# Mutating a nanobody against a bacterial ParB domain nuclease

The target is a bacterial ParB domain protein nuclease.

Target sequence: MNIFIKDILSIQPSQLYINKEKLGRVNKYLDSVNIEDINPLPIKKIGNNIFFTDGHTRAYALYKRGIRKIKVYWDKDDLDWDFYLNCVCLCKEEKIYSIKDLEDKIVDPEDYFELWIKRCEKMYDDLKASSN

Starting nanobody, numbered sequentially along the chain: QVQLVEYGGGSVQAGGYLRLSCVASGSIFIDNIAGWYRQAPGKERELVASIGVVGNTNYADSVKGRFTISRDNAKNTVYLQMNSLKPEDTAVYYCAAIDTDINGLAYWGQGTQVTVSS

The two are predicted to dock like this:
């Protein structure tokens, strides 16, 4: 795993909402650790898009703590990149271009499920049904 | 405090079925990986099945085709349907939630006994 430093605001989100309850747990965790002990965040480059593949809640929490330079690594997992690119597209349509843009997207768990998780499940199923 | 509680364990004859459920006290399963693990006496705890946030599943080779993991996010519950049970499936079954935003921190249930007799 090759770890390097990027500006947190230079990375495109692939998640449109932040679960408020999870943010609370992540904040408690961050209060209890040294910054140096935080695992790097996974990112992917496809075409002109460099985006987070995971860790949006932690990235947002770090941003709110004034952290701008973060440890990242290229995600080498064999993930569904069509699904991720659709998620990136949805974020851009809502003018979410960096983690700071998620400030108005922090929602309670019920809304997170209704507005994001159900949407993701349908999108994933639709892509699986149309793959040929 | 996050709490996970397993239900549905018990004793059955080989070839039988059981359905385990794991209920969380918070919304832990909504955006975390969920999984079922098992530990037989004298053995290491092993992964049985996992389900990712978008419903992607993974199974141990020993249970593929016989076990099905699923989740109901509205009920904050994860299930394991166990069909065609074998004596080798006898173990304590634990549910877990894995939070990748907290360095892969796992929240564990207390476990439920599954006993399969020949």
């Amino acid at each position: 795993m090759n770890i390097f430093i990027k500006d947190i605001l230079s990375i495109q989100p692939s998640q449109l909402y932040i679960n408020k309850e999870k943010l609370g747990r992540v904040n408690k965790y961050l209060d209890s650790v040294n910054i140096e002990d935080i695992n790097p965040l996974p990112i992917k480059k496809i075409g002109n898009n460099i985006f987070f593949t995971d860790g949006h809640t932690r990235a947002y929490a770090l941003y709110k703590r004034g952290i701008r330079k973060i440890k990242v690594y290229w995600d080498k997992d064999d993930l569904d990149w069509d699904f991720y690119l659709n998620c990136v597209c949805l974020c851009k349509e809502e003018k979410i271009y960096s983690i700071k843009d998620l400030e108005d997207k922090i929602v309670d768990p019920e809304d997170y499920f209704e507005l994001w998780i159900k949407r993701c499940e349908k999108m994933y199923d639709d892509l699986k049904a149309s793959s040929n | 405090q996050v709490q996970l509680v397993e239900y549905g364990g018990g004793s059955v004859q080989a070839g039988g079925y059981l359905r385990l459920s794991c209920v969380a006290s918070g919304s832990i399963f909504i955006d975390n990986i969920a999984g079922w693990y098992r530990q037989a006496p004298g053995k290491e705890r092993e992964l049985v099945a996992s389900i990712g946030v978008v419903g992607n599943t993974n199974y141990a080779d020993s249970v593929k085709g016989r076990f099905t993991i699923s989740r109901d996010n509205a009920k904050n519950t994860v299930y394991l349907q166990m069909n065609s049970l074998k004596p080798e499936d006898t173990a304590v079954y634990y549910c877990a939630a894995i939070d990748t935003d907290i360095n892969g921190l796992a929240y564990w249930g207390q476990g439920t006994q599954v006993t399969v007799s020949s």

All structures and outcomes described here are computed predictions, and none has been verified by measurement.

Variant 1. In the binder's CDR3 loop, D99 forms a salt bridge with target K22. What happens when D99Q replaces the acid with a neutral amide? Result: Predicted binding is greatly reduced relative to the starting design. The variant cannot be placed reliably on the target. Glutamine can form hydrogen bonds but cannot balance a lysine's charge, which suggests that the salt bridge matters.

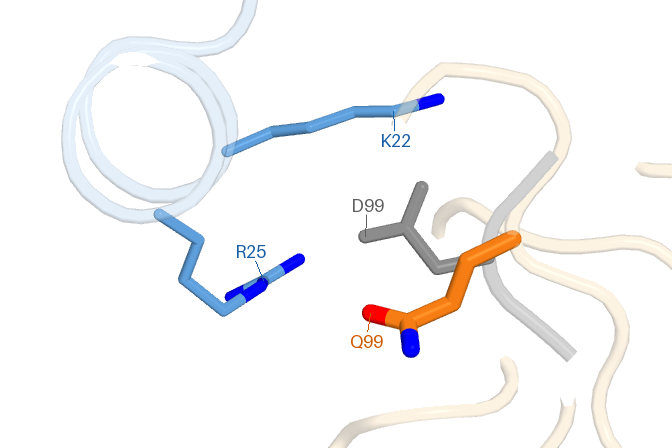
D99Q near target K22 and R25, with the old side chain in gray, the new one in orange and target residues in blue. These views use one predicted model apiece and draw its polar contacts as dashes; the discussion ignores those that don't recur across predictions.

Variant 2. Binder D101, also in CDR3, pairs with target K22, rests against G55 and R58, and hydrogen bonds to the R58 backbone, close to the like-charged target D54. How does lengthening it with D101E work alongside D99Q? Result: The pair comes out far behind in the prediction. No clear binding arrangement emerges. D99Q alone could account for the loss, so the glutamate's own effect is unknown.

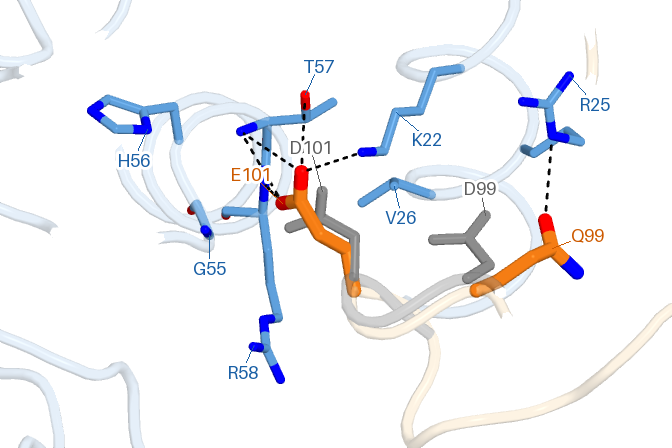
D99Q and D101E near target K22, G55 and R58.

Variant 3. In CDR1, binder G26 grazes target E21, while binder S27 hydrogen bonds to E21 and lies against target P109. How do the larger residues of G26Y and S27N fare? Result: Predicted affinity decreases. The new contacts are uncertain. The loop may need glycine's flexibility or serine's compact hydroxyl, but the two effects cannot be separated.

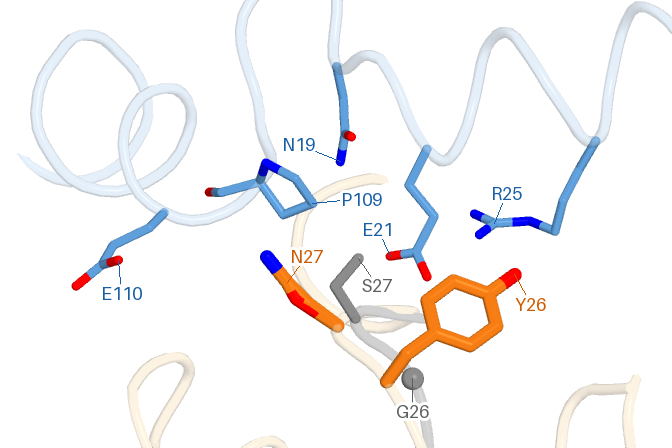
G26Y and S27N, overlaid on the earlier design's pose, near target E21 and P109.

Variant 4. Further along CDR1, binder F29 has no consistent target contact, and binder I30 leans on target Y112. What follows from shrinking both with F29L and I30S? Result: These mutations are expected to reduce affinity sharply. The complex has no dependable geometry. Serine plausibly gives up a hydrophobic contact with the tyrosine ring, although losing the phenylalanine could also alter the loop.

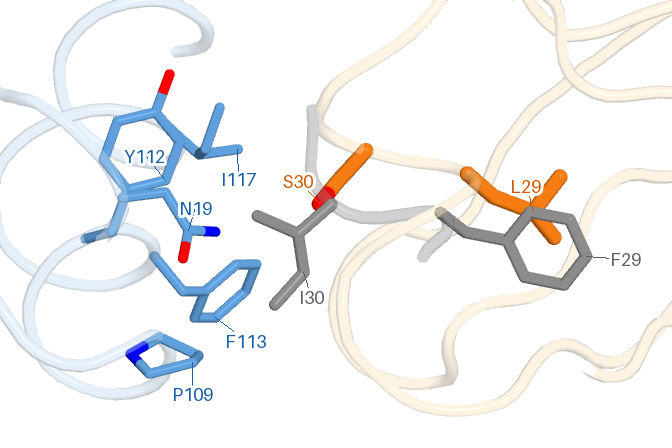
F29L and I30S near target Y112, F113 and I117.

Variant 5. Binder N103 hydrogen bonds to target Y29, N39 and R58, while binder Y107 only brushes target R25. What do N103Y and Y107S, both in CDR3, do together? Result: The variant falls behind the starting design in the prediction. Its placement is unresolved. A bulky ring may be unable to reproduce the small amide's hydrogen bonds, though Y107S may contribute too.

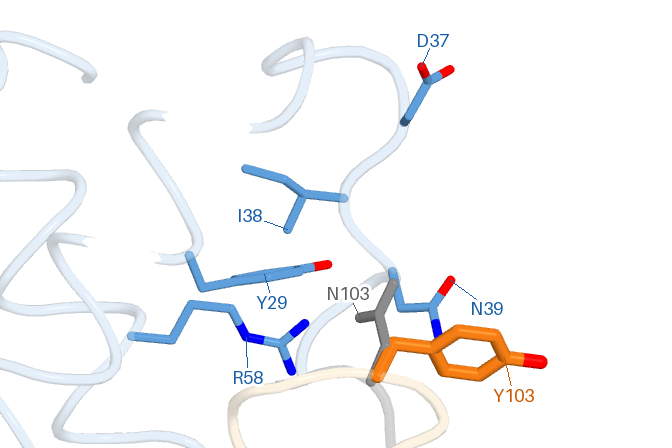
N103Y near target Y29, N39 and R58.

Variant 6. Binder D31 in CDR1 hydrogen bonds to target N19, touches Y112, and holds K22 through a salt bridge and a backbone hydrogen bond. What if D31Y is combined with D101E, which lengthens another partner of that lysine? Result: Predicted binding is essentially unchanged, and the starting design is retained. Binder Y31 merely skims target R25, while binder E101 keeps the K22 salt bridge and adds hydrogen bonds to target T57. Binder S27 loses target E21 and P109, but binder F29 now meets target Y112, F113 and I117. These gains and losses may roughly cancel.

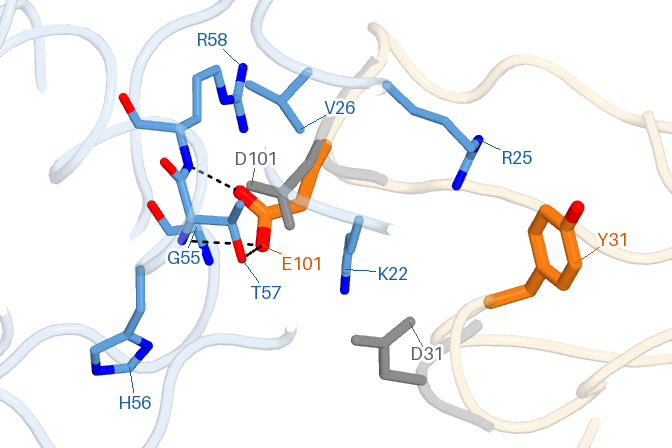
D31Y and D101E near target K22, R25, T57 and R58.

Variant 7. What does D31M do alone, putting a flexible, nonpolar side chain where the binder's aspartate meets target N19, K22 and Y112? Result: Predicted binding is reduced. No reliable contacts can be assigned. Methionine probably sacrifices the polar interactions without the compensation seen when tyrosine arrives together with D101E.

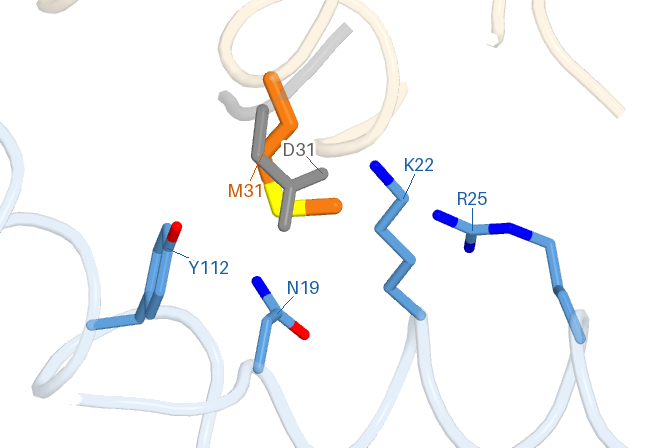
D31M near target N19, K22 and Y112.

Variant 8. Binder V54 in CDR2 sits against target F83 and Y124, and binder D101 engages target K22 and the R58 backbone. How does methionine at both sites, V54M and D101M, compare? Result: Predicted affinity drops steeply. The binding mode is undetermined. Methionine cannot replace the salt bridge at position 101, a likely cost, and its extra length at position 54 may or may not add to the loss.

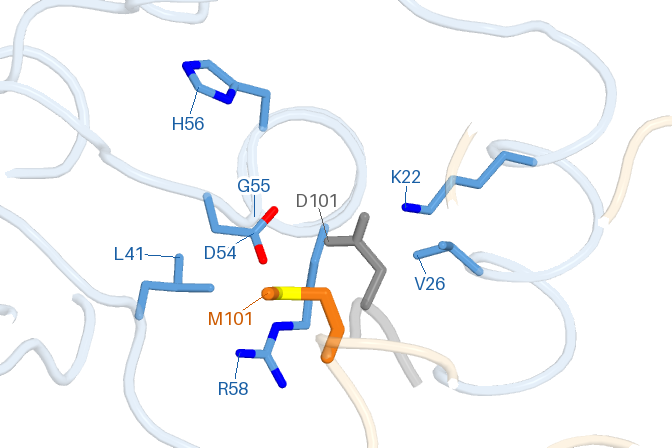
D101M near target K22, D54, G55 and R58.

Variant 9. Binder D99 and D101 both offer a negative charge to target K22. What is the effect of D99G and D101V, which remove one side chain and make the other hydrophobic? Result: This variant trails the starting design by a wide margin in the prediction. It finds no well-defined position on the target. As in the other variants that neutralize these CDR3 acids, lost charge pairing is the likely explanation.

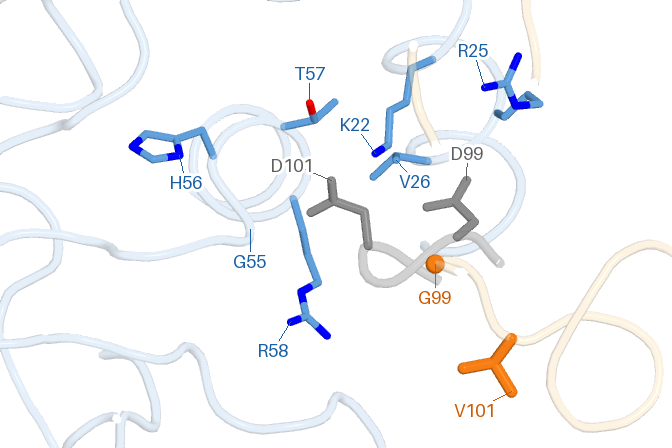
D99G and D101V, overlaid on the earlier design's pose, near target K22 and R58.

Variant 10. Binder N56 in CDR2 makes only glancing contact with target Y124, and binder G104 in CDR3 has no regular partner. What comes of N56R and G104N? Result: Predicted binding is improved, and this becomes the best design so far, with both mutations carried forward. Binder R56 hydrogen bonds to the backbone of target D78 and lies against L79, while binder N104 gains no lasting contact. Elsewhere, binder N32 loses its hydrogen bond to target K22, and binder N103 loses some contact with target Y29 and N39. Arginine's long reach to a target loop may explain the gain, but neither mutation is tested alone.

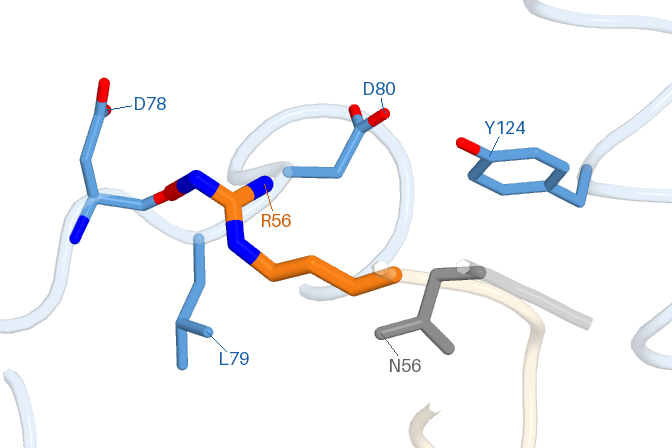
N56R near target D78, L79, D80 and Y124.

Variant 11. Binder T100 in CDR3 hydrogen bonds to target D54 and, through its backbone, to target R58. What happens when T100D adds another acid to this loop? Result: A large decrease in affinity is predicted relative to the best design so far. The new geometry is uncertain, but the chemistry suggests a cause. Threonine can donate a hydrogen bond to target D54, whereas aspartate would repel it.

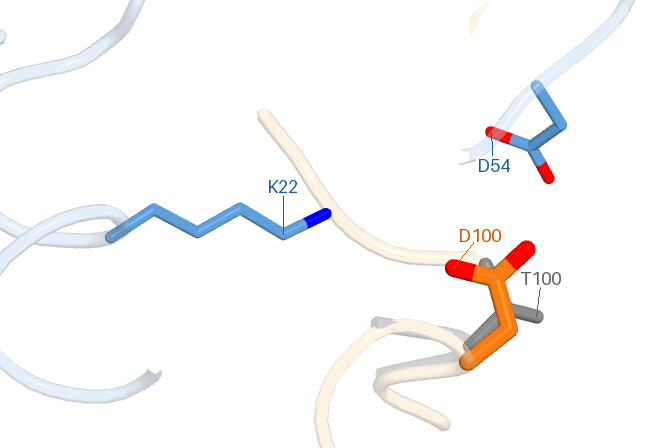
T100D near target K22 and D54.

Variant 12. Binder I102 in CDR3 nestles against R25, V26 and Y29 on a target helix, next to the salt bridge between binder D101 and target K22. How does enlarging both with D101E and I102F turn out? Result: Predicted binding is much reduced. No trustworthy arrangement is found. Because D101E is tolerated in variant 6, albeit with a different partner mutation, suspicion falls on the phenylalanine, whose ring may fit poorly against the helix.

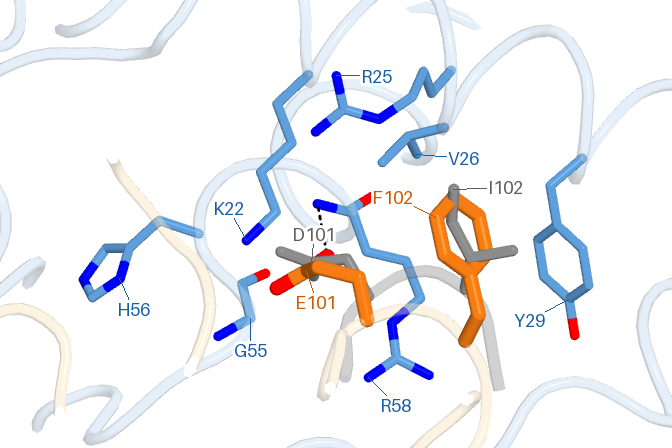
D101E and I102F near target K22, R25, V26 and Y29.

Variant 13. In the best design so far, binder I30 in CDR1 touches target F113. Does I30L, which moves a branch without changing the side chain's size, make a difference? Result: Predicted affinity increases, and I30L is carried forward. Binder L30 contacts target Y112, F113 and I117. Binder S27 also gains a hydrogen bond to target N19, and framework residue N73 of the binder reaches target I117. Leucine's shape appears to suit this hydrophobic patch better, perhaps letting nearby residues settle closer.

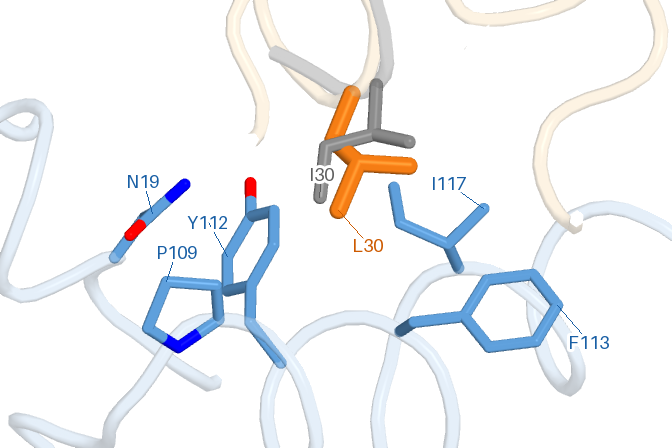
I30L near target Y112, F113 and I117.

Variant 14. Neither binder T57 in CDR2 nor binder A106 in CDR3 keeps a contact with the target. What do T57A and A106H change? Result: The variant comes out ahead in the prediction, so both mutations join the best design so far. Neither new residue engages the target consistently, and the contacts do not explain the gain. An indirect effect on loop shape, from either mutation, is possible.

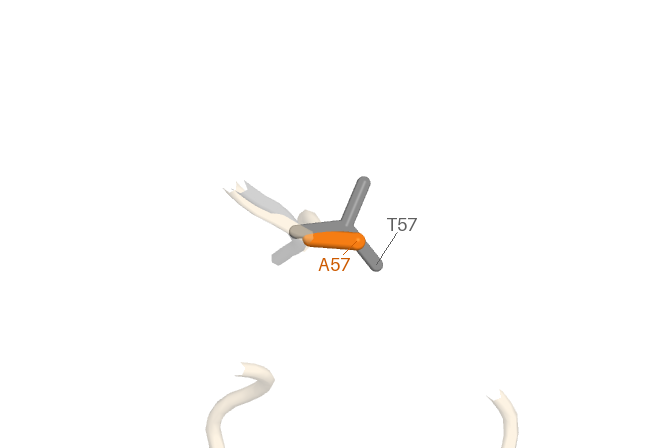
T57A, with no target residue close enough to be drawn.

Variant 15. Binder D31 now touches target N19, K22 and Y112 and hydrogen bonds to each, reaching K22 through its own backbone, with no salt bridge. What happens when D31N removes the charge but keeps the shape? Result: Predicted binding is about the same, and the mutation is not adopted. Binder N31 preserves these contacts except for the backbone bond to K22. In this setting, a compact polar group seems to matter more than a negative charge.

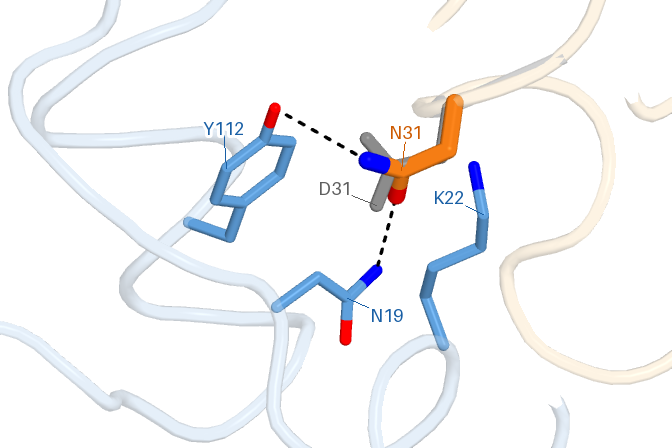
D31N near target N19, K22 and Y112.

Variant 16. Binder G55 in CDR2 lies just within reach of target Y124, while binder I102 rests on target R25, V26 and Y29. How do aromatic rings at both sites, G55Y and I102F, perform? Result: They are expected to reduce affinity greatly. The variant's contacts cannot be established. Its resemblance to variant 12 strengthens the suspicion that phenylalanine fits badly at position 102, although replacing the glycine could also distort CDR2.

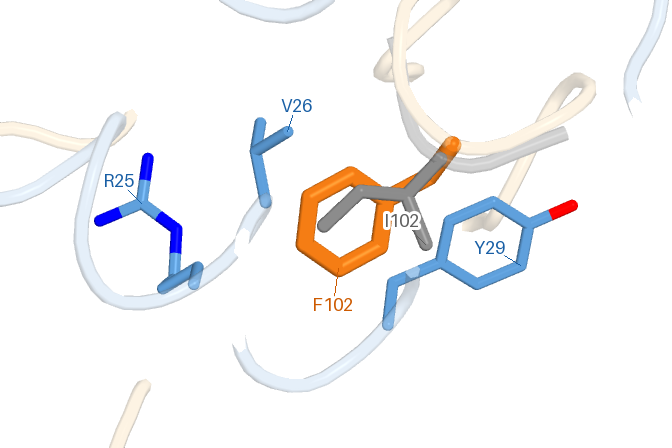
I102F near target R25, V26 and Y29.

Variant 17. Binder N32 in CDR1 now lightly contacts target K22 and R25. What if N32W is paired with I102L, which reshapes the side chain lying on target R25, V26 and Y29? Result: The pair lands far behind the best design so far in the prediction. Binder W32 still only grazes K22 and R25, and binder L102 keeps V26 and Y29 but loses R25. Binder S27 loses hydrogen bonds to target N19 and E21, and binder N73 leaves target F113. Binder D101 and N103 gain some contact, but D101 also approaches the like-charged target D54. Tryptophan's bulk, leucine's different branching or both may shift the interface unfavorably.

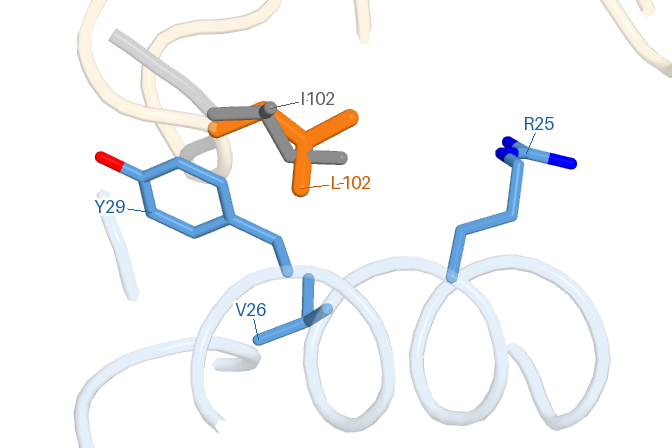
I102L near target R25, V26 and Y29.

The best design overall is variant 14, which carries I30L, N56R, T57A, G104N and A106H. Its predicted binding is greatly improved over the start, and its interface is modelled with confidence.

Final sequence: QVQLVEYGGGSVQAGGYLRLSCVASGSIFLDNIAGWYRQAPGKERELVASIGVVGRANYADSVKGRFTISRDNAKNTVYLQMNSLKPEDTAVYYCAAIDTDINNLHYWGQGTQVTVSS

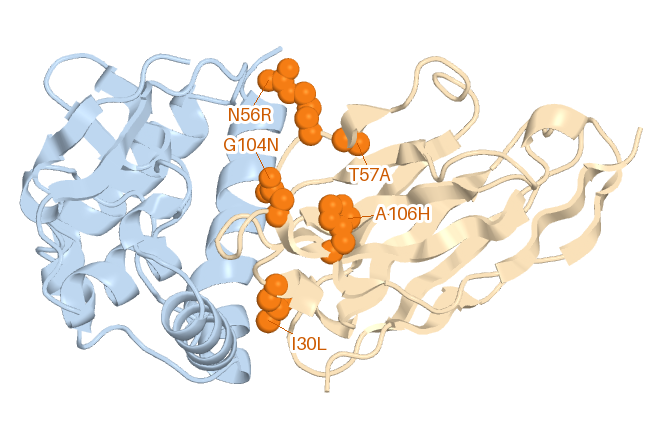
The whole final complex, with the target in pale blue, the binder in pale orange and side chains that differ from the start as orange spheres.

What does this target want from a binder? In CDR3, the predictions favor acids at binder positions 99 and 101 to pair with target K22, with D101 also pairing with target R58 in the final design. Between them, they favor threonine as a hydrogen bond partner for target D54. Binder I102 supplies a hydrophobic fit against target R25, V26 and Y29, and binder N103 offers a small amide to target N39.

In CDR1, the predictions favor serine at 27 for target N19 and E21, leucine at 30 for target Y112 and F113, and aspartate or asparagine at 31. The binder's framework N73 and A74 add contact around target F113, while binder V54 covers target F83, C120 and Y124. Arginine at binder position 56 may help, although its effect is not isolated and it is not among the final design's main contacts.

The predictions argue against neutralizing binder position 99 or 101, adding an acid at 100, or placing methionine at 31. Replacing binder I102 or putting serine at 30 also looks unfavorable, though the evidence for these changes, as for position 101, comes only from paired mutations.